# Minibinder substitutions against an Immunity protein 63 domain-containing protein

The target was an Immunity protein 63 domain-containing protein from Enterobacteriaceae.

Target sequence: MLTNINDLQKQVDMLVAKIDFPAQSIILHTSPVGDGTPYISFENGKYNYICSERGYEFSRKVTSSIDELLYWIIYDFVHAVAVDYETL

Starting minibinder: MSKEEEIKKRFDELLERLRRKGATADEAADEVVNFIYKAIRRSGLSSEESVKARAELYSMFLKYLERKRRERKAEQ

Backbone model:
Amino acid sequence: MLTNINDLQKQVDMLVAKIDFPAQSIILHTSPVGDGTPYISFENGKYNYICSERGYEFSRKVTSSIDELLYWIIYDFVHAVAVDYETL
Amino acid sequence: MSKEEEIKKRFDELLERLRRKGATADEAADEVVNFIYKAIRRSGLSSEESVKARAELYSMFLKYLERKRRERKAEQ
Repeated sequence: MLTNINDLQKQVDMLVAKIDFPAQSIILHTSPVGDGTPYISFENGKYNYICSERGYEFSRKVTSSIDELLYWIIYDFVHAVAVDYETL
Repeated sequence: MSKEEEIKKRFDELLERLRRKGATADEAADEVVNFIYKAIRRSGLSSEESVKARAELYSMFLKYLERKRRERKAEQ
């Protein structure tokens, strides 16, 4: 489980390194951050992509597919980057 | 034409369409991420090929965003 998330982080790092403007990193969290930032858990053969704020969980997406999990991670990152380009 | 080159061509056409219709960055990001996910999933590329192709496509999108930003500032 933890090894699979470490492998996912390496894939994300490789993607970010190939995207050379501006250099950014995506940190995958495995415990709650508490400000709406997603974190990942793996339970009963499924990945959970969970958002919480001040201890309250307000979003949970569940998949057995690592590719679908990667899609959710990249979606959030790309939207944040696009918004930054539009405000700068 | 290789699978990768065909995907890049279709992606470039998507970016041009988004530019012409004046898509917001949010709207463009949504279509881009969905396009890339579907194109790679349907491609039959190996895991290594998929990582490389994904990186190339997102690099194209970031260049699109940068050009759009420069054009916006030039209009000020």

All structures and binding outcomes here were predicted by a model, and none was measured.

## Helices 2 and 3 along the target's helical face

Step 1 combined A29Q, L65Y and R69M, and predicted affinity fell sharply. In the starting binder, Ala29 on helix 2 lay against target His79, while Leu65 and Arg69 on helix 3 covered target Ala82, Tyr85 and Leu88. The variant could not be placed reliably. Crowding by glutamine or tyrosine was plausible, but no single substitution could be blamed.

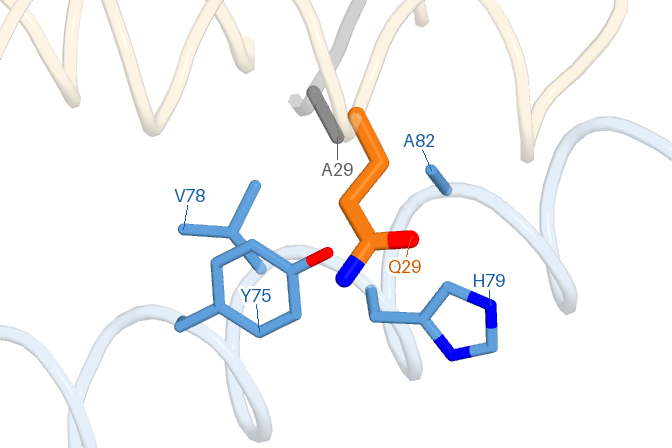
A29Q beside target Tyr75, Val78, His79 and Ala82, with the old side chain gray, the new one orange and target residues blue. In every panel, a dashed line is a polar contact in that particular model; the text counts only contacts that most of the models share.

Step 2, R72W, scored far below the incumbent, which was still the starting design. Binder Arg72 had hydrogen-bonded to the backbone of target Tyr85 and Glu86. With tryptophan, the model found no dependable binding mode, perhaps because a rigid ring could not reproduce arginine's flexible reach.

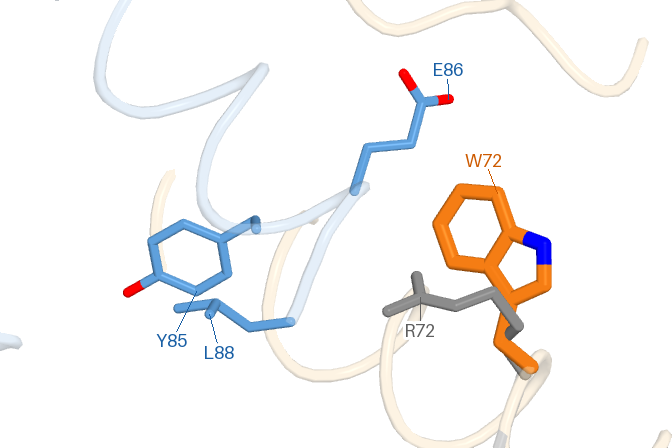
R72W laid onto the earlier design's pose, near target Tyr85, Glu86 and Leu88.

With L65H, E66Y and R72M, step 3 was much less likely to bind, by the model. Binder Leu65 had rested against target Ala82 and Tyr85, and binder Glu66 had only grazed that tyrosine. The new arrangement was uncertain. Methionine's inability to replace the arginine's hydrogen bonds may have mattered, as may either new ring.

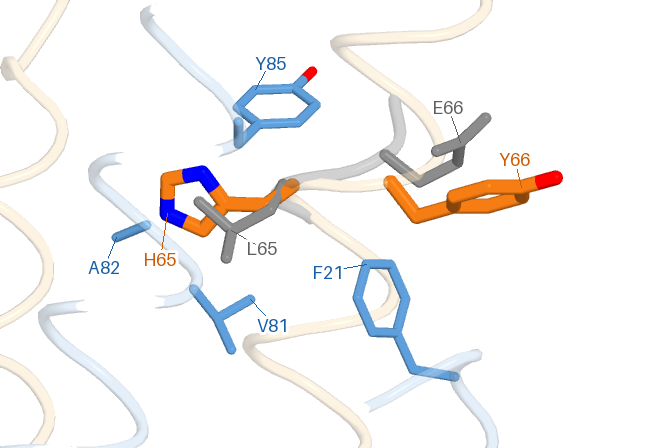
L65H and E66Y with target Phe21, Val81, Ala82 and Tyr85.

Step 4 introduced V51H and left predicted affinity about the same, so it was not kept. Histidine retained the valine's contact with target Met14 and added target Gln11, while binder Arg72 stopped packing against target Glu86. Position 51 apparently had room for a larger, more polar residue.

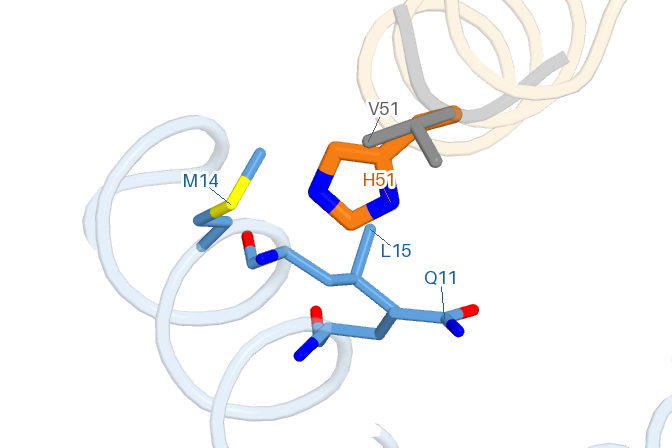
V51H next to target Gln11, Met14 and Leu15.

In step 5, D26N, N34S and R54I together scored far below the incumbent. Binder Asp26 had hydrogen-bonded to target His79. The binder's Asn34 had only brushed target Tyr71, and its Arg54 had lightly touched target Leu15, Leu70 and Ile74. Without a trustworthy structure for the variant, the loss could not be traced to any one of them.

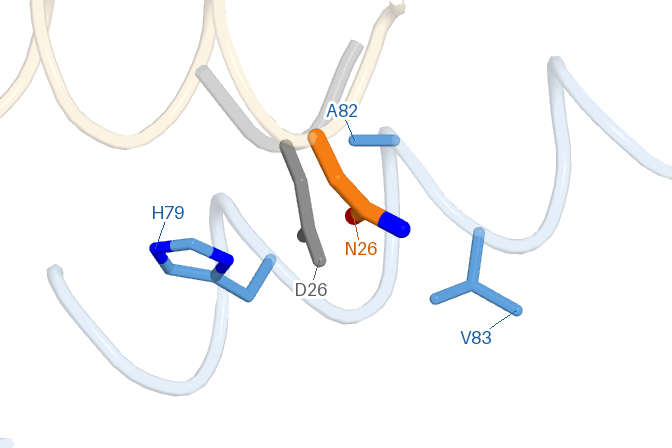
D26N near target His79, Ala82 and Val83.

Y37W, in step 6, scored about level with the incumbent and was set aside. Binder Tyr37 had leaned on target Tyr71, and tryptophan also reached target Asp67 and Glu68. Laying extra aromatic surface against acidic side chains probably offered little hydrophobic benefit.

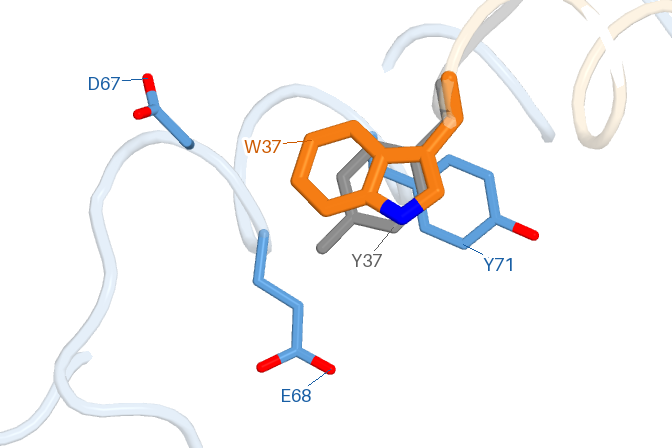
Y37W alongside target Asp67, Glu68 and Tyr71.

Step 7 brought A29F, A55G and E66R, and a large fall in predicted affinity. The binder's Ala29 and Ala55 had touched target His79 and Lys18, respectively, but the variant's contacts were too uncertain to read. Phenylalanine may have overfilled a close approach, and glycine tends to destabilize helices, though neither effect was isolated.

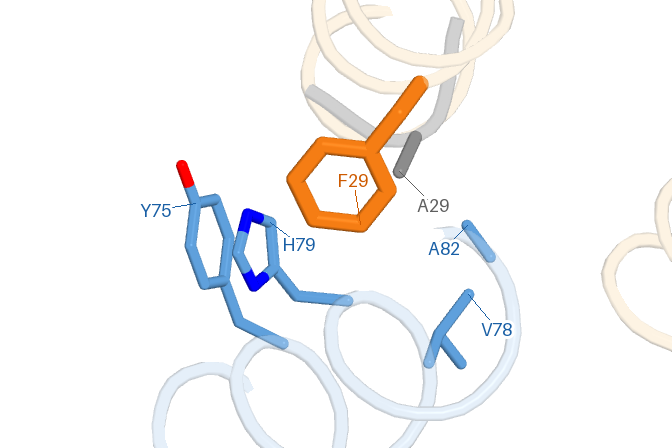
A29F among target Tyr75, Val78, His79 and Ala82.

After F61W in step 8, the design was about as likely to bind as before, by the model. Tryptophan extended the phenylalanine's contact with target Val78 to Val81 and Ala82. Binder Asp30 gained a hydrogen bond to target His79, and binder Arg54 a salt bridge to target Asp67, but binder Leu65 lost target Ala82. The exchange brought no clear advantage, and Phe61 stayed.

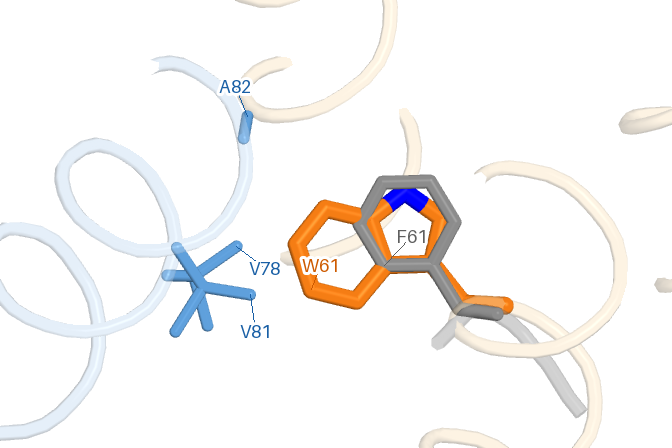
F61W with target Val78, Val81 and Ala82.

Step 9 made the single substitution A25I, and predicted affinity dropped steeply. Binder Ala25 had nestled against target Ala82 and Glu86, with its backbone hydrogen-bonded to the glutamate. No convincing complex emerged with isoleucine, suggesting that its branched bulk obstructed this close approach.

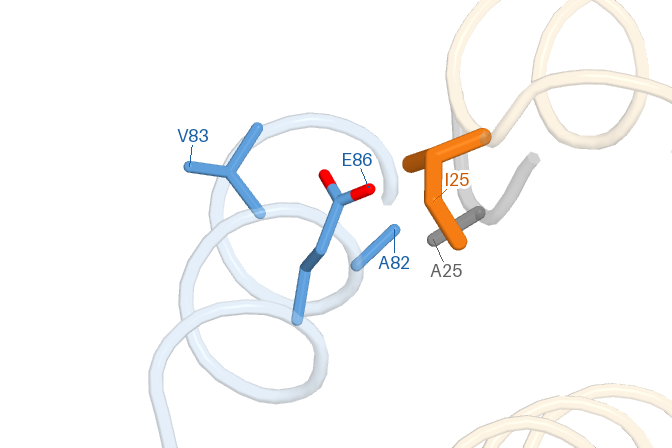
A25I beside target Ala82, Val83 and Glu86.

## The Leu15 and Ile19 patch and the target's C-terminal helix

Step 10, Y58L, scored above the starting design and became the incumbent. Binder Tyr58 had spanned target Leu15, Ile19, Ile74 and Val78, whereas leucine kept only Leu15 and Ile19. Elsewhere, binder Arg72 gained a hydrogen bond to the backbone of target Leu88. A smaller aliphatic side chain, with no hydroxyl to accommodate, may have suited this greasy patch despite covering less of it.

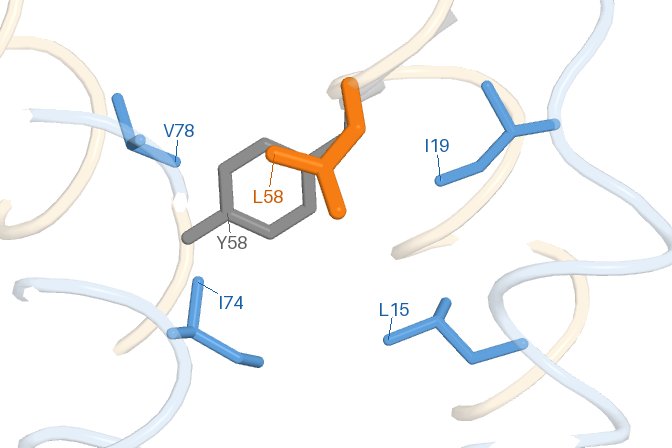
Y58L among target Leu15, Ile19, Ile74 and Val78.

Step 11 added D30P, A55I and R72L to the Leu58 design and made binding far less likely, by the model. Binder Asp30 had hydrogen-bonded to target Tyr75, Ala55 had met target Lys18, and Arg72 had bonded to the backbone of target Tyr85 and Leu88. The variant's placement was unresolved. Both the removal of polar groups and a proline within helix 2 could have contributed.

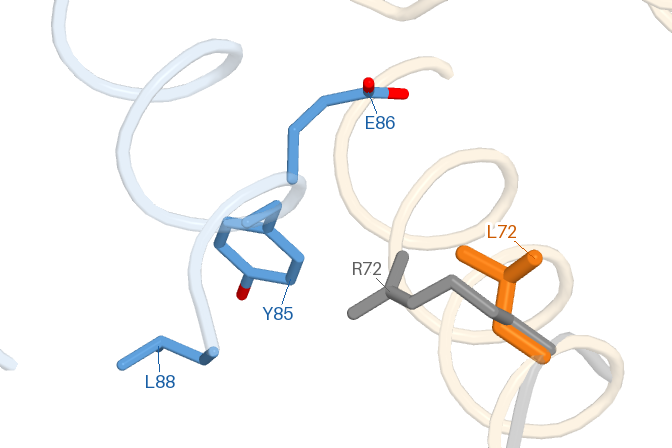
R72L superimposed on the earlier design's pose, with target Tyr85, Glu86 and Leu88.

A29V, V33H and K52D followed in step 12, scoring far below the incumbent. Binder Val29 touched target Tyr75 as well as His79, and binder Asp52 formed a salt bridge with target Lys18, which the original lysine had scarcely reached. Binder His33 kept target Tyr71 and Tyr75 but lost Val78. Polarity at 33 or bulk at 29 may have outweighed the new charge pair.

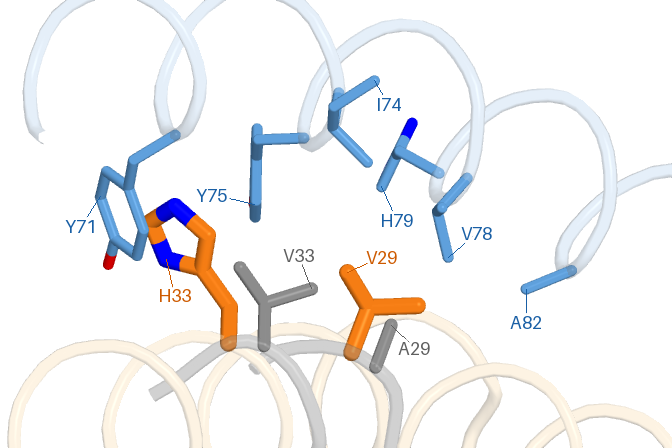
V33H and A29V facing target Tyr71, Ile74, Tyr75, Val78, His79 and Ala82.

With R69A in step 13, predicted affinity held roughly steady, and the incumbent remained. Binder Arg69 had lain against target Leu88, while alanine made only glancing contact with target Tyr85. The long side chain therefore seemed to contribute little.

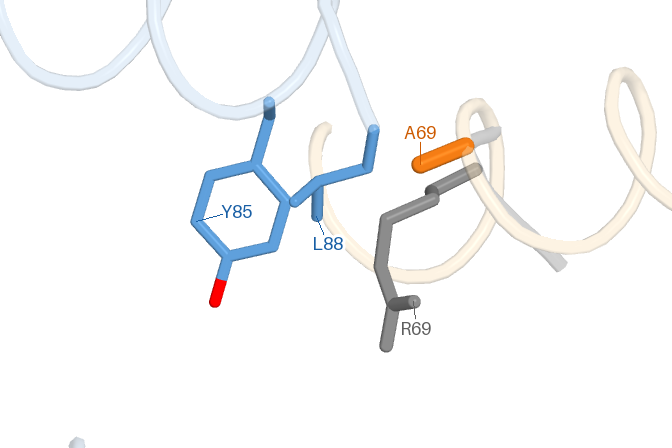
R69A near target Tyr85 and Leu88.

Step 14 grouped V33R, R54L and L62I, and predicted affinity fell a long way. Binder Val33 had sat among target Tyr71, Tyr75 and Val78, with Arg54 against target Leu70 and Leu62 against target Phe21. The model could not settle on a complex. A long, charged residue in the valine's largely nonpolar site was a reasonable suspect, though an unproven one.

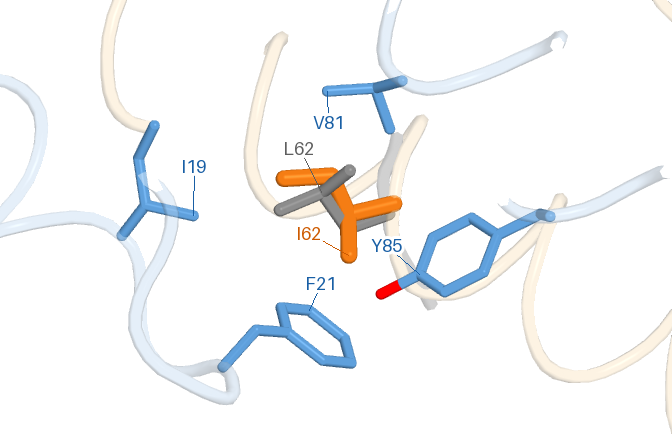
L62I with target Ile19, Phe21, Val81 and Tyr85.

## Around target Glu86, Phe21 and Lys18

Step 15, A25M, scored below the incumbent. Methionine still touched target Glu86, but it lost the alanine's contact with target Ala82 and the backbone hydrogen bond to Glu86. The penalty was milder than isoleucine's had been, possibly because methionine could bend away. Both results pointed to a need for a small residue here.

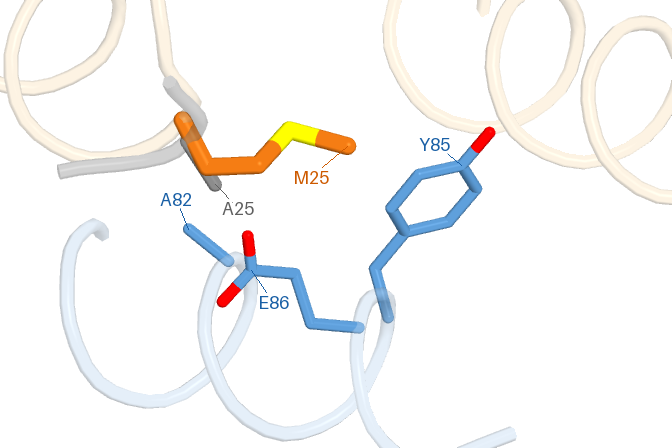
A25M beside target Ala82, Tyr85 and Glu86.

In step 16, E66D made no appreciable difference to predicted affinity and was not carried forward. Aspartate kept target Tyr85 and added target Phe21. The binder's Ala55, Leu62 and Lys63 also picked up target Ile19, Gln24 and Phe21, respectively. The contacts did not explain why these additions brought no gain.

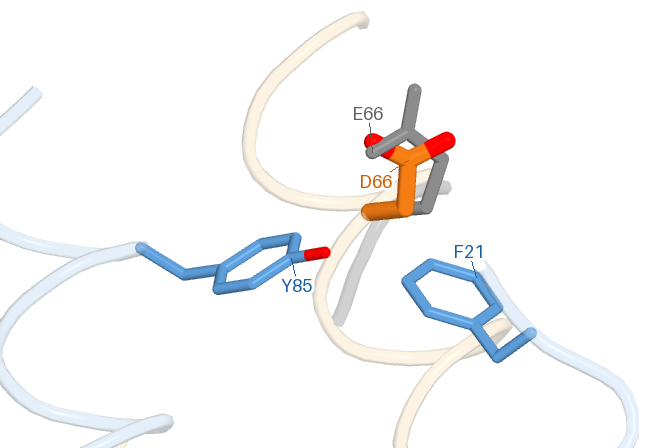
E66D next to target Phe21 and Tyr85.

A55Y in step 17 left the design much less likely to bind, by the model. Where binder Ala55 had simply touched target Lys18, tyrosine kept that contact, hydrogen-bonded to the lysine's backbone and reached target Ile19. These contacts did not account for the loss, although a large, rigid ring may have been awkward to accommodate.

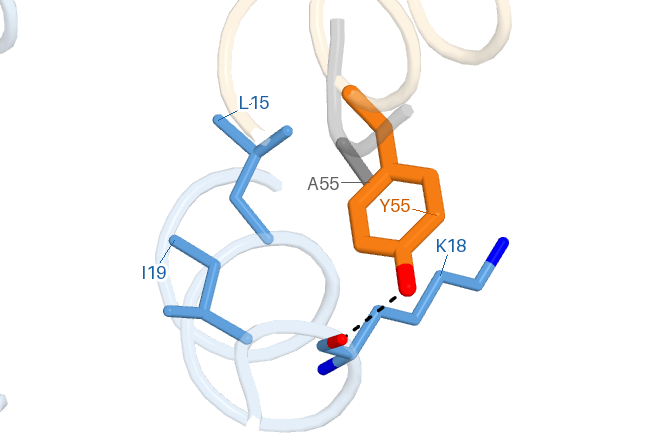
A55Y near target Leu15, Lys18 and Ile19.

Step 18 introduced D26L, and predicted affinity rose, so Leu26 joined Leu58 in the incumbent. Binder Asp26 had been resting against target His79. Leucine instead met target Ala82, Val83 and Glu86, and its backbone hydrogen-bonded to the glutamate. Covering the nonpolar alanine and valine probably helped.

Other contacts moved too. The binder's Ala25 reached target Tyr85, its Asn34 hydrogen-bonded to target Tyr71, and its Arg54 formed a salt bridge with target Asp67. Binder Asp30 lost its hydrogen bond to target Tyr75, while binder Val33 and Leu65 parted from target Val78 and Ala82, respectively.

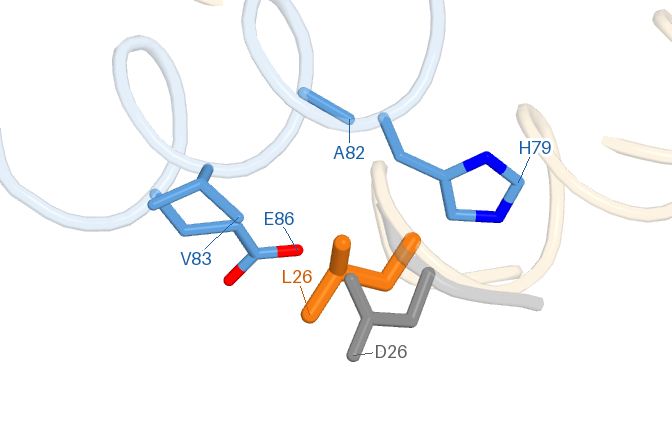
D26L with target His79, Ala82, Val83 and Glu86.

Step 19 combined K52E, R54N and A55M, scored above the incumbent, and replaced it. Binder Lys52 had hardly touched target Lys18, whereas glutamate formed a salt bridge with it and contacted target Leu15. Binder Asn54 traded the arginine's salt bridge with target Asp67 for contact with target Ile74. At binder position 55, methionine left target Lys18 and Ile19 for a hydrophobic cluster of target Val12, Leu15, Phe21 and Ile26.

The binder also shifted on the target. Its Val32 and Val33 gained target Val78, and its Glu48 backbone hydrogen-bonded to target Gln11. Binder Val33 and Tyr37 lost target Ile74 and Asp67, respectively, and binder Asn34 lost its hydrogen bond to target Tyr71. Complementary charge and methionine's flexible reach were plausible contributors, but the gain belonged to the substitutions as a set.

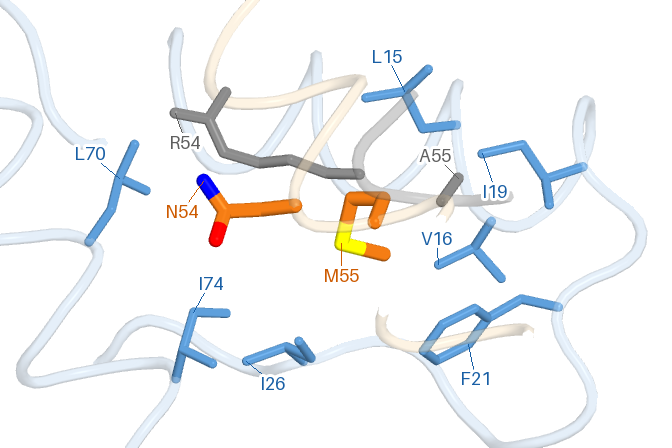
A55M and R54N among target Leu15, Val16, Ile19, Phe21, Ile26, Leu70 and Ile74.

## The interface as a whole

The best design carried D26L, K52E, R54N, A55M and Y58L. It scored far above the start, and its interface was predicted with confidence.

Final minibinder: MSKEEEIKKRFDELLERLRRKGATALEAADEVVNFIYKAIRRSGLSSEESVEANMELLSMFLKYLERKRRERKAEQ

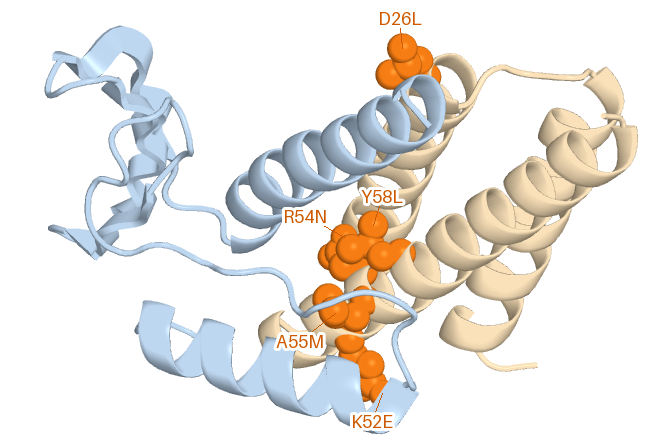
The final complex, with the target pale blue, the binder pale orange and side chains that differ from the start as orange spheres.

On binder helix 2, the predictions favored a small Ala25 beside a hydrophobic Leu26, together covering target Ala82, Val83, Tyr85 and Glu86. The binder's compact, nonpolar Ala29 and Val33 lay along target Tyr71, Tyr75, Val78 and His79. Every replacement at those two positions fared badly, though always in combination with others.

On binder helix 3, the predictions favored aliphatic Leu58 over tyrosine, and an acidic Glu52 opposite target Lys18 together with Asn54 and a flexible Met55. The binder's Leu58, Phe61 and Leu62 finally covered the hydrophobic surface around target Phe21, Ile74, Phe77, Val78 and Val81. Binder Arg72, which ended against target Tyr85, appeared worth retaining, although only its tryptophan replacement was tested alone.

The clearest things to avoid in the binder were larger residues at 25, tyrosine at 55 and tryptophan at 72. The single substitutions at 37, 51, 61, 66 and 69 changed little, and additional contacts alone were a poor guide to predicted affinity.